# Point mutations in a nanobody against a bacterial type I restriction enzyme R protein domain

The target was a bacterial protein annotated as containing a type I restriction enzyme R protein N-terminal domain, and the sequence used may be only one domain of it. The site spanned strands rich in isoleucine, together with neighbouring helices and loops that carried several charged side chains.

Target sequence: MTLSTEDQVRDYAKEILGFDEIEENINQGTGQITTFNQLGFKEYSDKPDGWYLPKNMNDVAIILETKSEERDISKQIFIDELIKNIDIISSKYKKTIGILYNGKEIAIYKNKELIRVANKLQHMQ

Starting nanobody (VHH): QVQLVESGGGLVQAGGSLRLSCAASGFTFFSLVDAWFRRAPGKEREFVAYIDVLFGTTEYTDSVKGRFTISRDHAKNTVSLQMNSLRPEDTAVYYCAKGLGLVDDENLYWGQGTRVTVSA

Computed backbone of the complex, before any changes:
């Protein structure tokens, strides 16, 4: 699978991470145009690339931000975008995971703390 | 509630093979690492192998390199461990684990285990 564009990266993440599964107790999906307001976070027009939102707010909620392969996901502007999305869902969920992914590199945040960076050419750290 | 169920354990003679499988229920998507650990009688649980879900990278503990192979079937959301050339020292309860990053116990979901006994 070619992971050059953001659409391709988002579609791959959707498939591999299972965001396209239908579960009764979990609101999950991916998209380009779904706003946080549509996901139940009133007054936020921001649009996550992927979401995993359990009905039980004590469970872990997950937000995905994808970028095209050429984007450097270590840049603060992309990190800030993810952190804002984490802040939005933190209004309902105490445990959050944020994922920033461009097809060749991934950064994972537990709440707002970076806990993992990995890529295709490195062992996981 | 996430539930991981291991299968495929049993009794086998040294030199033999077994294939372990792990299925998840209620755990629909969020695993970035699938792993196998084992606990031998009287010992602490130890890392055996992992596979990175997004990149497909694998890692093995030294004592099983070349004999064990971890693999993932994404369509079935299962992880498997092919164990060849088994030895009595491989006798243990084997646990599958799914998590978000490092093979640190704190961030992993665990199955109940499947027993493997390798006779001399």
């Amino acid at each position: 699978m070619t992971l050059s564009t953001e659409d391709q990266v988002r579609d791959y993440a959707k498939e591999i991470l299972g965001f396209d599964e239908i579960e009764e107790n979990i609101n999950q999906g991916t998209g380009q145009i779904t706003t946080f307001n549509q996901l139940g976070f009133k007054e936020y027009s921001d649009k996550p690339d992927g979401w995993y939102l359990p009905k039980n707010m004590n469970d872990v909620a997950i937000i995905l931000e994808t970028k095209s392969e050429e984007r450097d996901i270590s840049k603060q502007i992309f990190i800030d975008e993810l952190i804002k999305n984490i802040d939005i869902i933190s209004s309902k969920y105490k445990k959050t995971i944020g994922i920033l992914y461009n097809g060749k590199e991934i950064a994972i945040y537990k709440n707002k703390e970076l806990i993992r960076v990995a890529n295709k050419l490195q062992h996981m750290q | 509630q996430v539930q991981l169920v291991e299968s495929g354990g049993g009794l086998v003679q040294a030199g033999g093979s077994l294939r372990l499988s792990c299925a998840a229920s209620g755990f629909t998507f969020f695993s970035l690492v699938d792993a196998w650990f084992r606990r031998a009688p009287g010992k602490e649980r130890e890392f055996v192998a992992y596979i990175d879900v997004l990149f497909g990278t694998t890692e093995y503990t030294d004592s099983v390199k070349g004999r064990f192979t971890i693999s993932r079937d994404h369509a079935k959301n299962t992880v498997s461990l092919q164990m060849n050339s088994l030895r009595p020292e491989d006798t243990a309860v084997y646990y599958c684990a799914k998590g978000l990053g490092l093979v640190d116990d704190e961030n992993l979901y665990w199955g109940q285990g499947t027993r493997v006994t390798v006779s001399a």

All structures and binding outcomes described here were predicted, and none was measured. Residues are numbered sequentially along each chain, not by an antibody scheme. Each round tested one mutation against the parent, the best design up to that point.

## Round 1: F30E

F30E in CDR1 lowered computed binding. The phenylalanine had rested on target I62 and I99, whereas the variant could not be placed reliably. A carboxylate was probably a poor match for these hydrophobic strand residues.

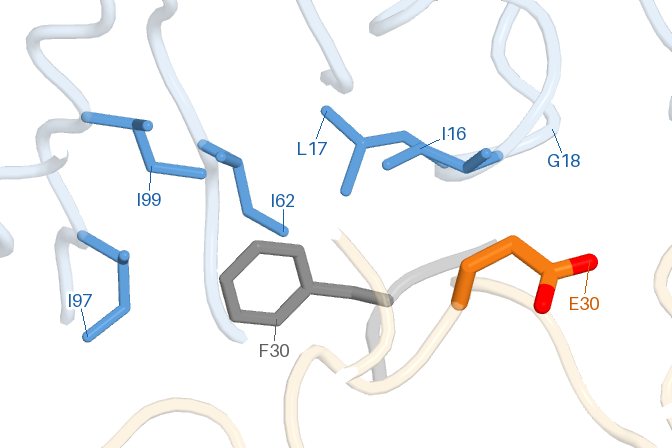
F30E, with the old side chain in gray, the new one in orange and target residues, including I62, I97 and I99, in blue. In every panel, a dashed line is a polar contact in that particular model; the text goes by what most predictions agree on, which may be fewer bonds.

## Round 2: T28S

Computed binding went up with T28S in CDR1, and the variant became the parent. Threonine had only leaned on target E23, while serine hydrogen-bonded to it. That bond may have outweighed the loss of hydrogen bonds from binder framework residue H74 to the backbone of target E15 and I16.

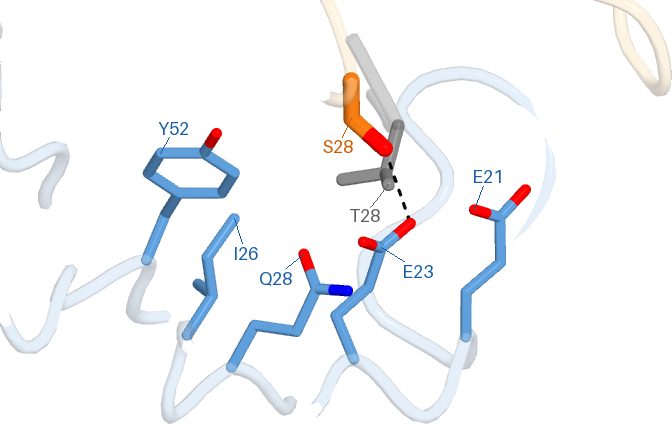
T28S beside target E21, E23 and Y52.

## Round 3: G101S

G101S in CDR3 left computed binding essentially unchanged and was not kept. Glycine had grazed target R116, and serine made only glancing contact with target I115 and R116, apparently adding little.

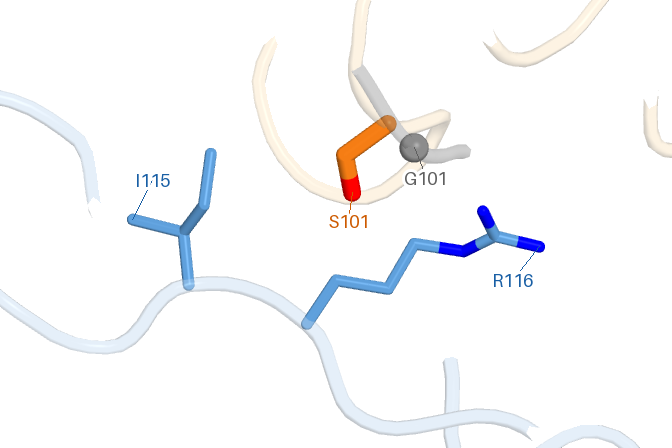
G101S with target I115 and R116.

## Round 4: L54Y

With L54Y in CDR2, computed binding went down. Leucine had nestled among target Y12, I16, L17 and Y101, with a backbone hydrogen bond to Y12. Tyrosine lay against target I106 instead, and the salt bridge from binder D52 to target R116 disappeared. The larger ring probably did not fit the space that leucine filled.

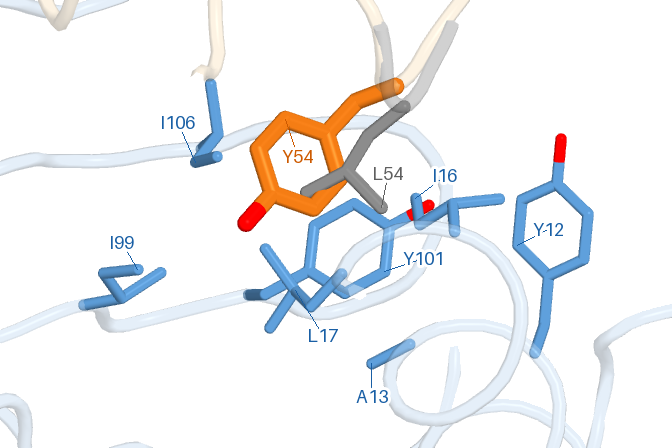
L54Y among target Y12, I16, L17, Y101 and I106.

## Round 5: F55Y

F55Y in CDR2 sent computed binding sharply down. Phenylalanine had touched target Y101, K104 to I106 and A118 to K120, but the tyrosine variant had no dependable pose. As the two differ only by a hydroxyl, the pocket may have lacked room or a polar partner for it.

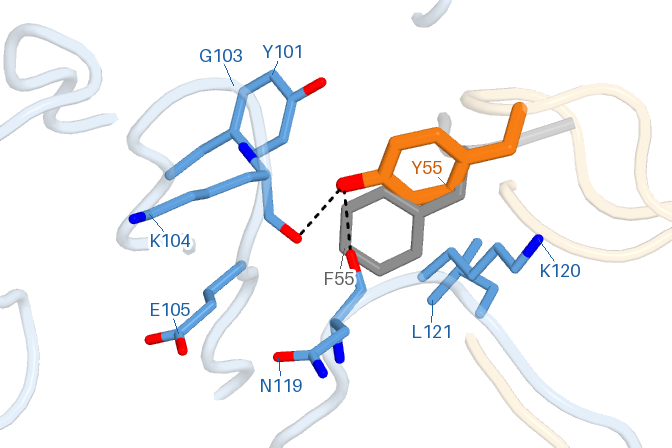
F55Y near target Y101, K104, E105 and K120.

## Round 6: L32F

Computed binding fell steeply after L32F in CDR1. Leucine had sat against target I99 and I108, and with phenylalanine the modelled complex became uncertain. Hydrophobicity alone seemed insufficient here, perhaps because a rigid ring was too bulky.

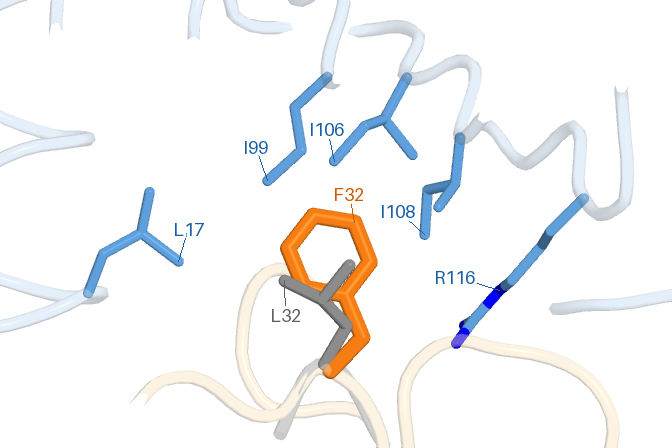
L32F with target I99, I106 and I108.

## Round 7: S28Y

S28Y made no clear difference to computed binding, so serine stayed. The hydrogen bond to target E23 gave way to packing against target L17 and a bond to its backbone, plausibly an even exchange.

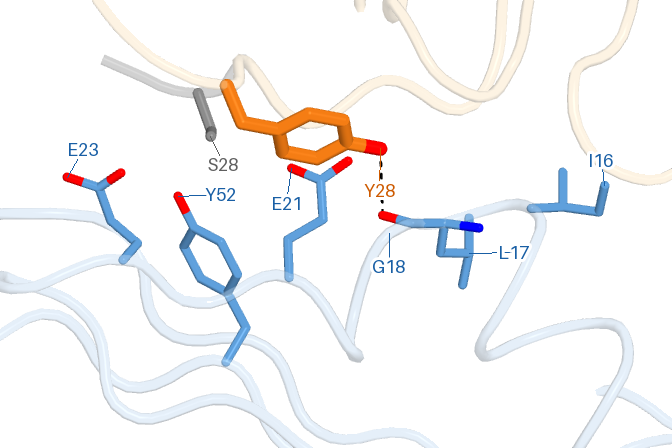
S28Y beside target L17, E21 and E23.

## Round 8: F55W

A large drop in computed binding followed F55W. Phenylalanine had lodged between the target segments around I106 and N119, whereas tryptophan yielded no trustworthy placement. Together with F55Y, this suggested a limit on size.

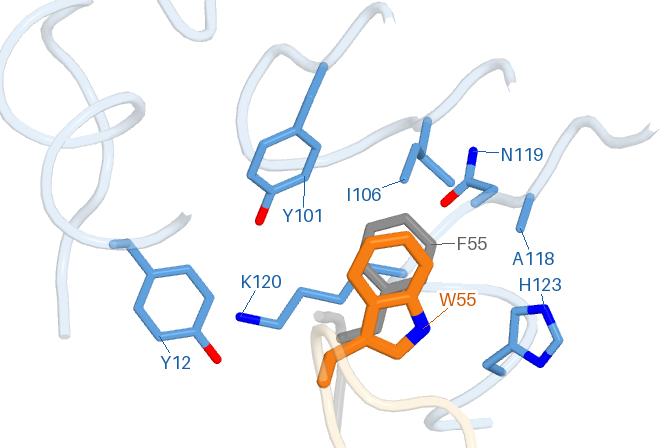
F55W among target Y101, I106, N119 and K120.

## Round 9: Y50W

Y50W in CDR2 brought computed binding down. Tyrosine had only brushed target H123, and tryptophan made fuller contact with it, so the contacts did not explain the decline.

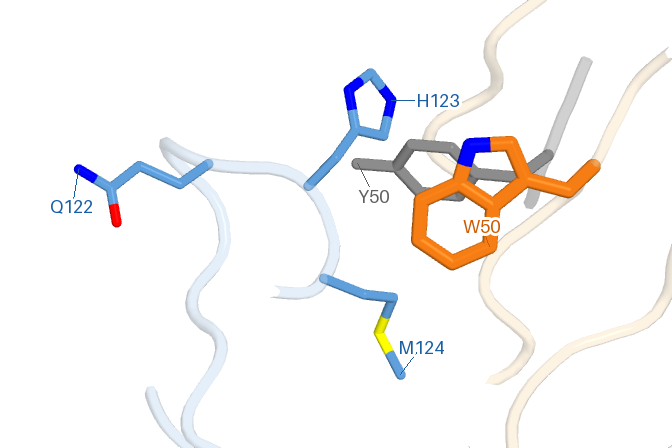
Y50W next to target Q122, H123 and M124.

## Round 10: F55L

F55L raised computed binding and was carried forward. Leucine gave up target Y101 but kept the other contacts of phenylalanine. Meanwhile, binder L54 gained packing against target I106, and binder T57 against target K120. A smaller hydrophobic side chain may have let CDR2 settle more closely.

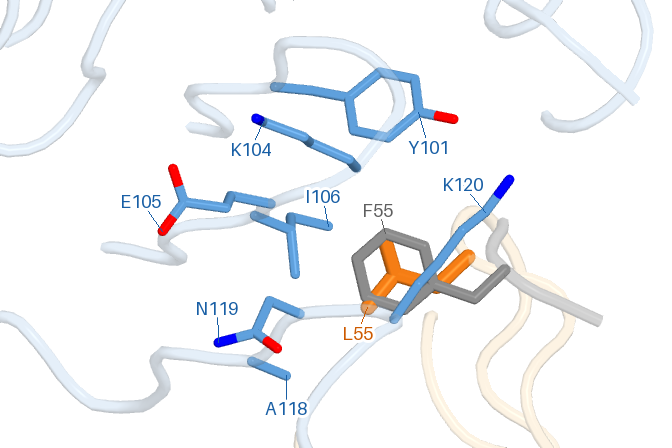
F55L among target Y101, K104, I106 and K120.

## Round 11: L55E

Computed binding dropped far below that of the parent with L55E. Leucine had lain between target K104 to I106 and A118 to K120, while glutamate left the pose unresolved. Despite the nearby target lysines, the position appeared to need nonpolar packing, probably because burying a charge is costly.

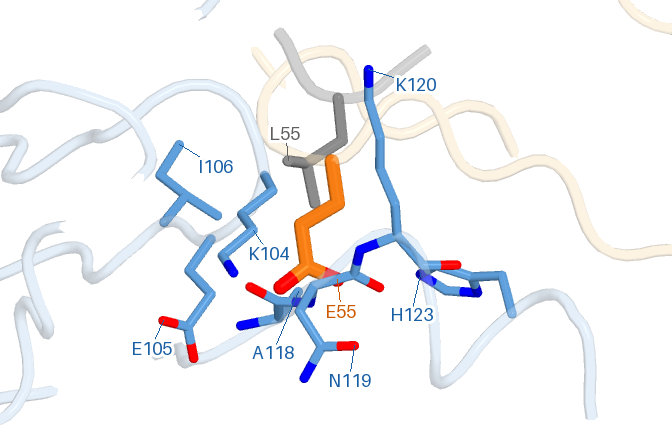
L55E laid onto the parent's pose, with target K104, I106 and K120.

## Round 12: G101S

On the parent that now carried L55, G101S moved computed binding up and was retained. Serine packed against target R116, which glycine had scarcely reached. The same mutation had been neutral in round 3, so F55L may have adjusted the interface enough to make this contact useful.

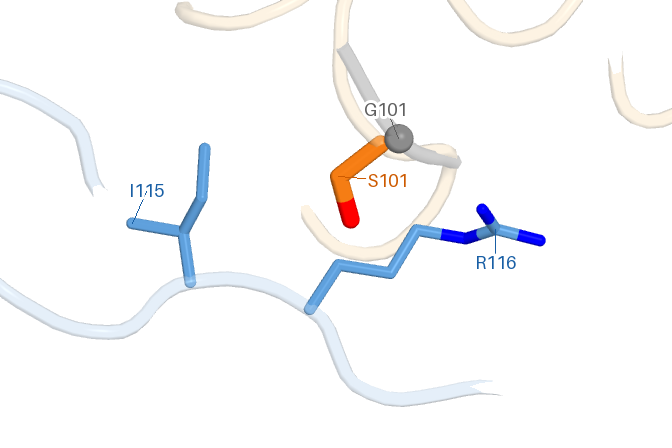
G101S alongside target I115 and R116.

## Round 13: L32D

L32D cut computed binding severely. Aspartate kept contact with target I108 and formed a salt bridge with target R116, and binder E106 gained another with target K110. However, position 32 lost target I99, and binder F30 lost target F19. The new ion pairs apparently could not repay the lost packing and the cost of stripping water from aspartate.

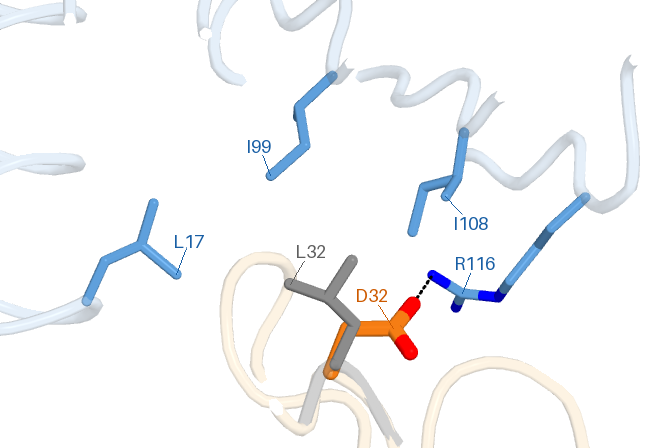
L32D with target I99, I108 and R116.

## Round 14: L54N

With L54N, computed binding went down markedly. Leucine had contacted target Y12, A13, I16, L17, Y101 and I106, with backbone hydrogen bonds to both tyrosines, but no reliable complex emerged for asparagine. The two side chains are similar in size, which pointed to polarity as the problem.

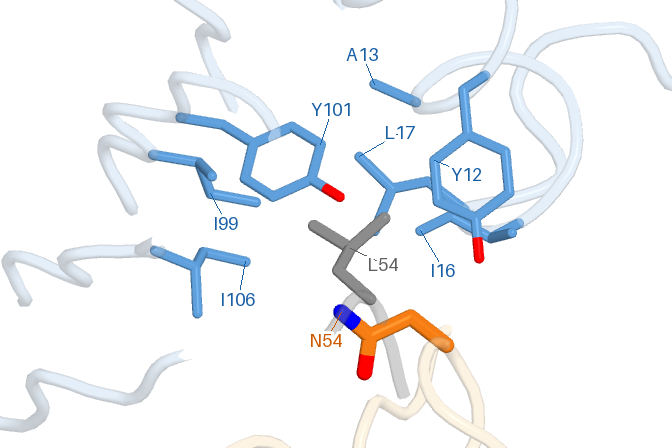
L54N among target Y12, A13, L17 and Y101.

## Round 15: N107D

Computed binding declined with N107D in CDR3. The hydrogen bond to target K110 became a salt bridge, but the nanobody shifted. Binder D52 lost its salt bridge with target R116, and binder F30 left target I99. New contacts, including binder Y50 on target A118, seemed not to compensate.

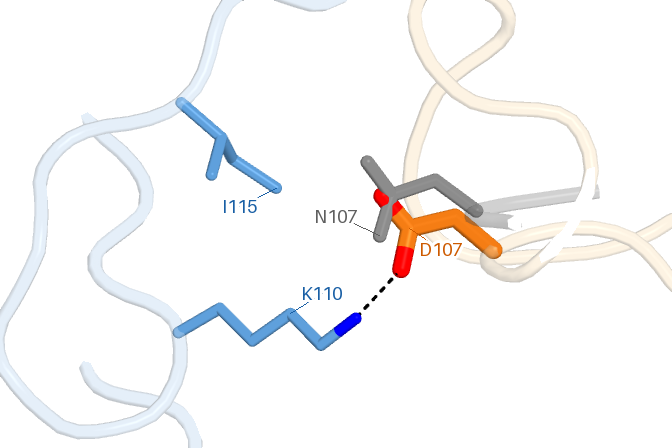
N107D beside target K110 and I115.

## Round 16: S28N

After S28N, computed binding held about level, and the parent was unchanged. Asparagine touched and hydrogen-bonded to target D59 in place of E23. Serine, tyrosine and asparagine each found a hydrogen bond, so the identity of the partner may have mattered little.

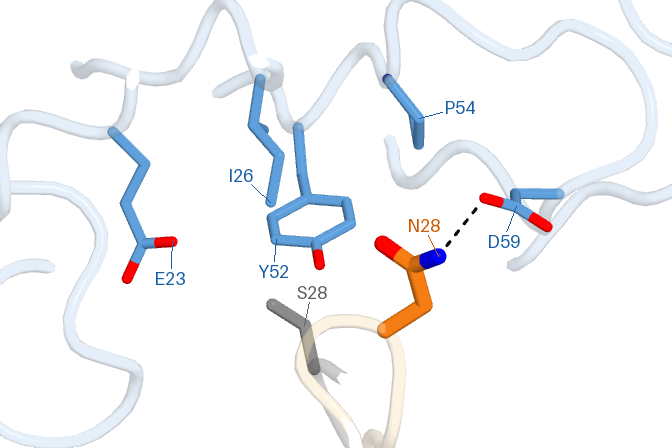
S28N near target E23, Y52 and D59.

## Round 17: D52E

D52E in CDR2 reduced computed binding. Aspartate had formed a salt bridge with target R116, while glutamate held no stable target contact. Binder V33, L54 and T57 also lost packing against target R116, Y12 and H123, respectively. Since the charge was conserved, the extra methylene probably spoiled the geometry.

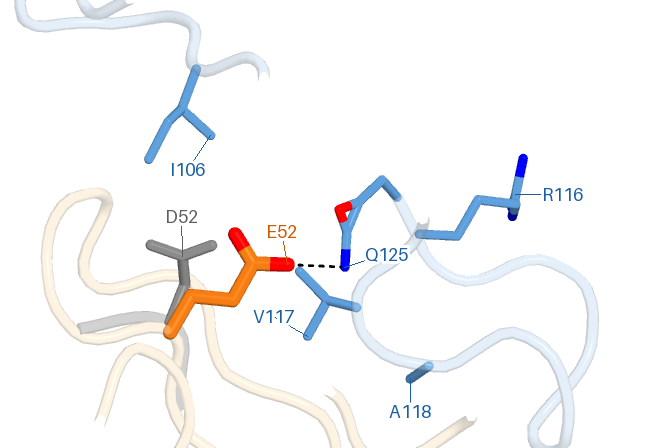
D52E with target I106, R116 and A118.

## Round 18: D52S

Computed binding went down with D52S. Serine found no lasting partner in place of target R116, and the pose moved, separating binder L54 from target Y12 and binder L55 from target A118. Contacts gained elsewhere, such as binder F47 on target M124, apparently fell short. Both mutations at position 52 suggested that the salt bridge helped to seat CDR2.

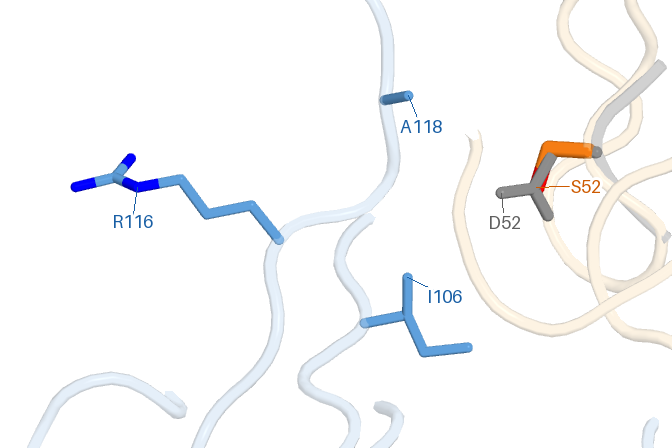
D52S beside target I106, R116 and A118.

## T28S/F55L/G101S and the preferences of the target

The best design of the series carried T28S/F55L/G101S. Its computed binding was far above that of the start, and its interface was predicted with confidence.

Final sequence: QVQLVESGGGLVQAGGSLRLSCAASGFSFFSLVDAWFRRAPGKEREFVAYIDVLLGTTEYTDSVKGRFTISRDHAKNTVSLQMNSLRPEDTAVYYCAKGLSLVDDENLYWGQGTRVTVSA

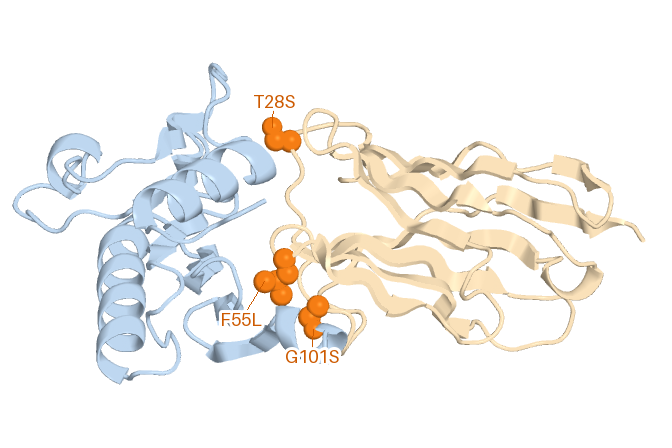
The whole final complex, with the target in pale blue, the binder in pale orange and the T28S/F55L/G101S side chains as orange spheres.

The predictions favored a closely fitted hydrophobic core on the binder. In CDR1, F30 covered target L17, F19, I62, I97 and I99, while L32 met target I99 and I108. In CDR2, L54 lay between the target helix bearing Y12 and the strands bearing Y101 and I106, and L55 sat between the target segments around I106 and N119. Leucine was the best residue tried at binder positions 32, 54 and 55. Binder L100 added packing against target I97 and I115 but was never varied.

Around this core, the predictions favored aspartate at binder position 52 to pair with target R116, asparagine at 107 to hydrogen-bond with target K110, and serine at 101 once L55 was present. Binder position 28 accepted several hydrogen-bonding side chains. The predictions disfavored larger aromatics at binder positions 32, 50, 54 and 55, acidic residues at 30, 32 and 55, and asparagine at 54. They also gave no net reward for new salt bridges that came at the expense of core packing.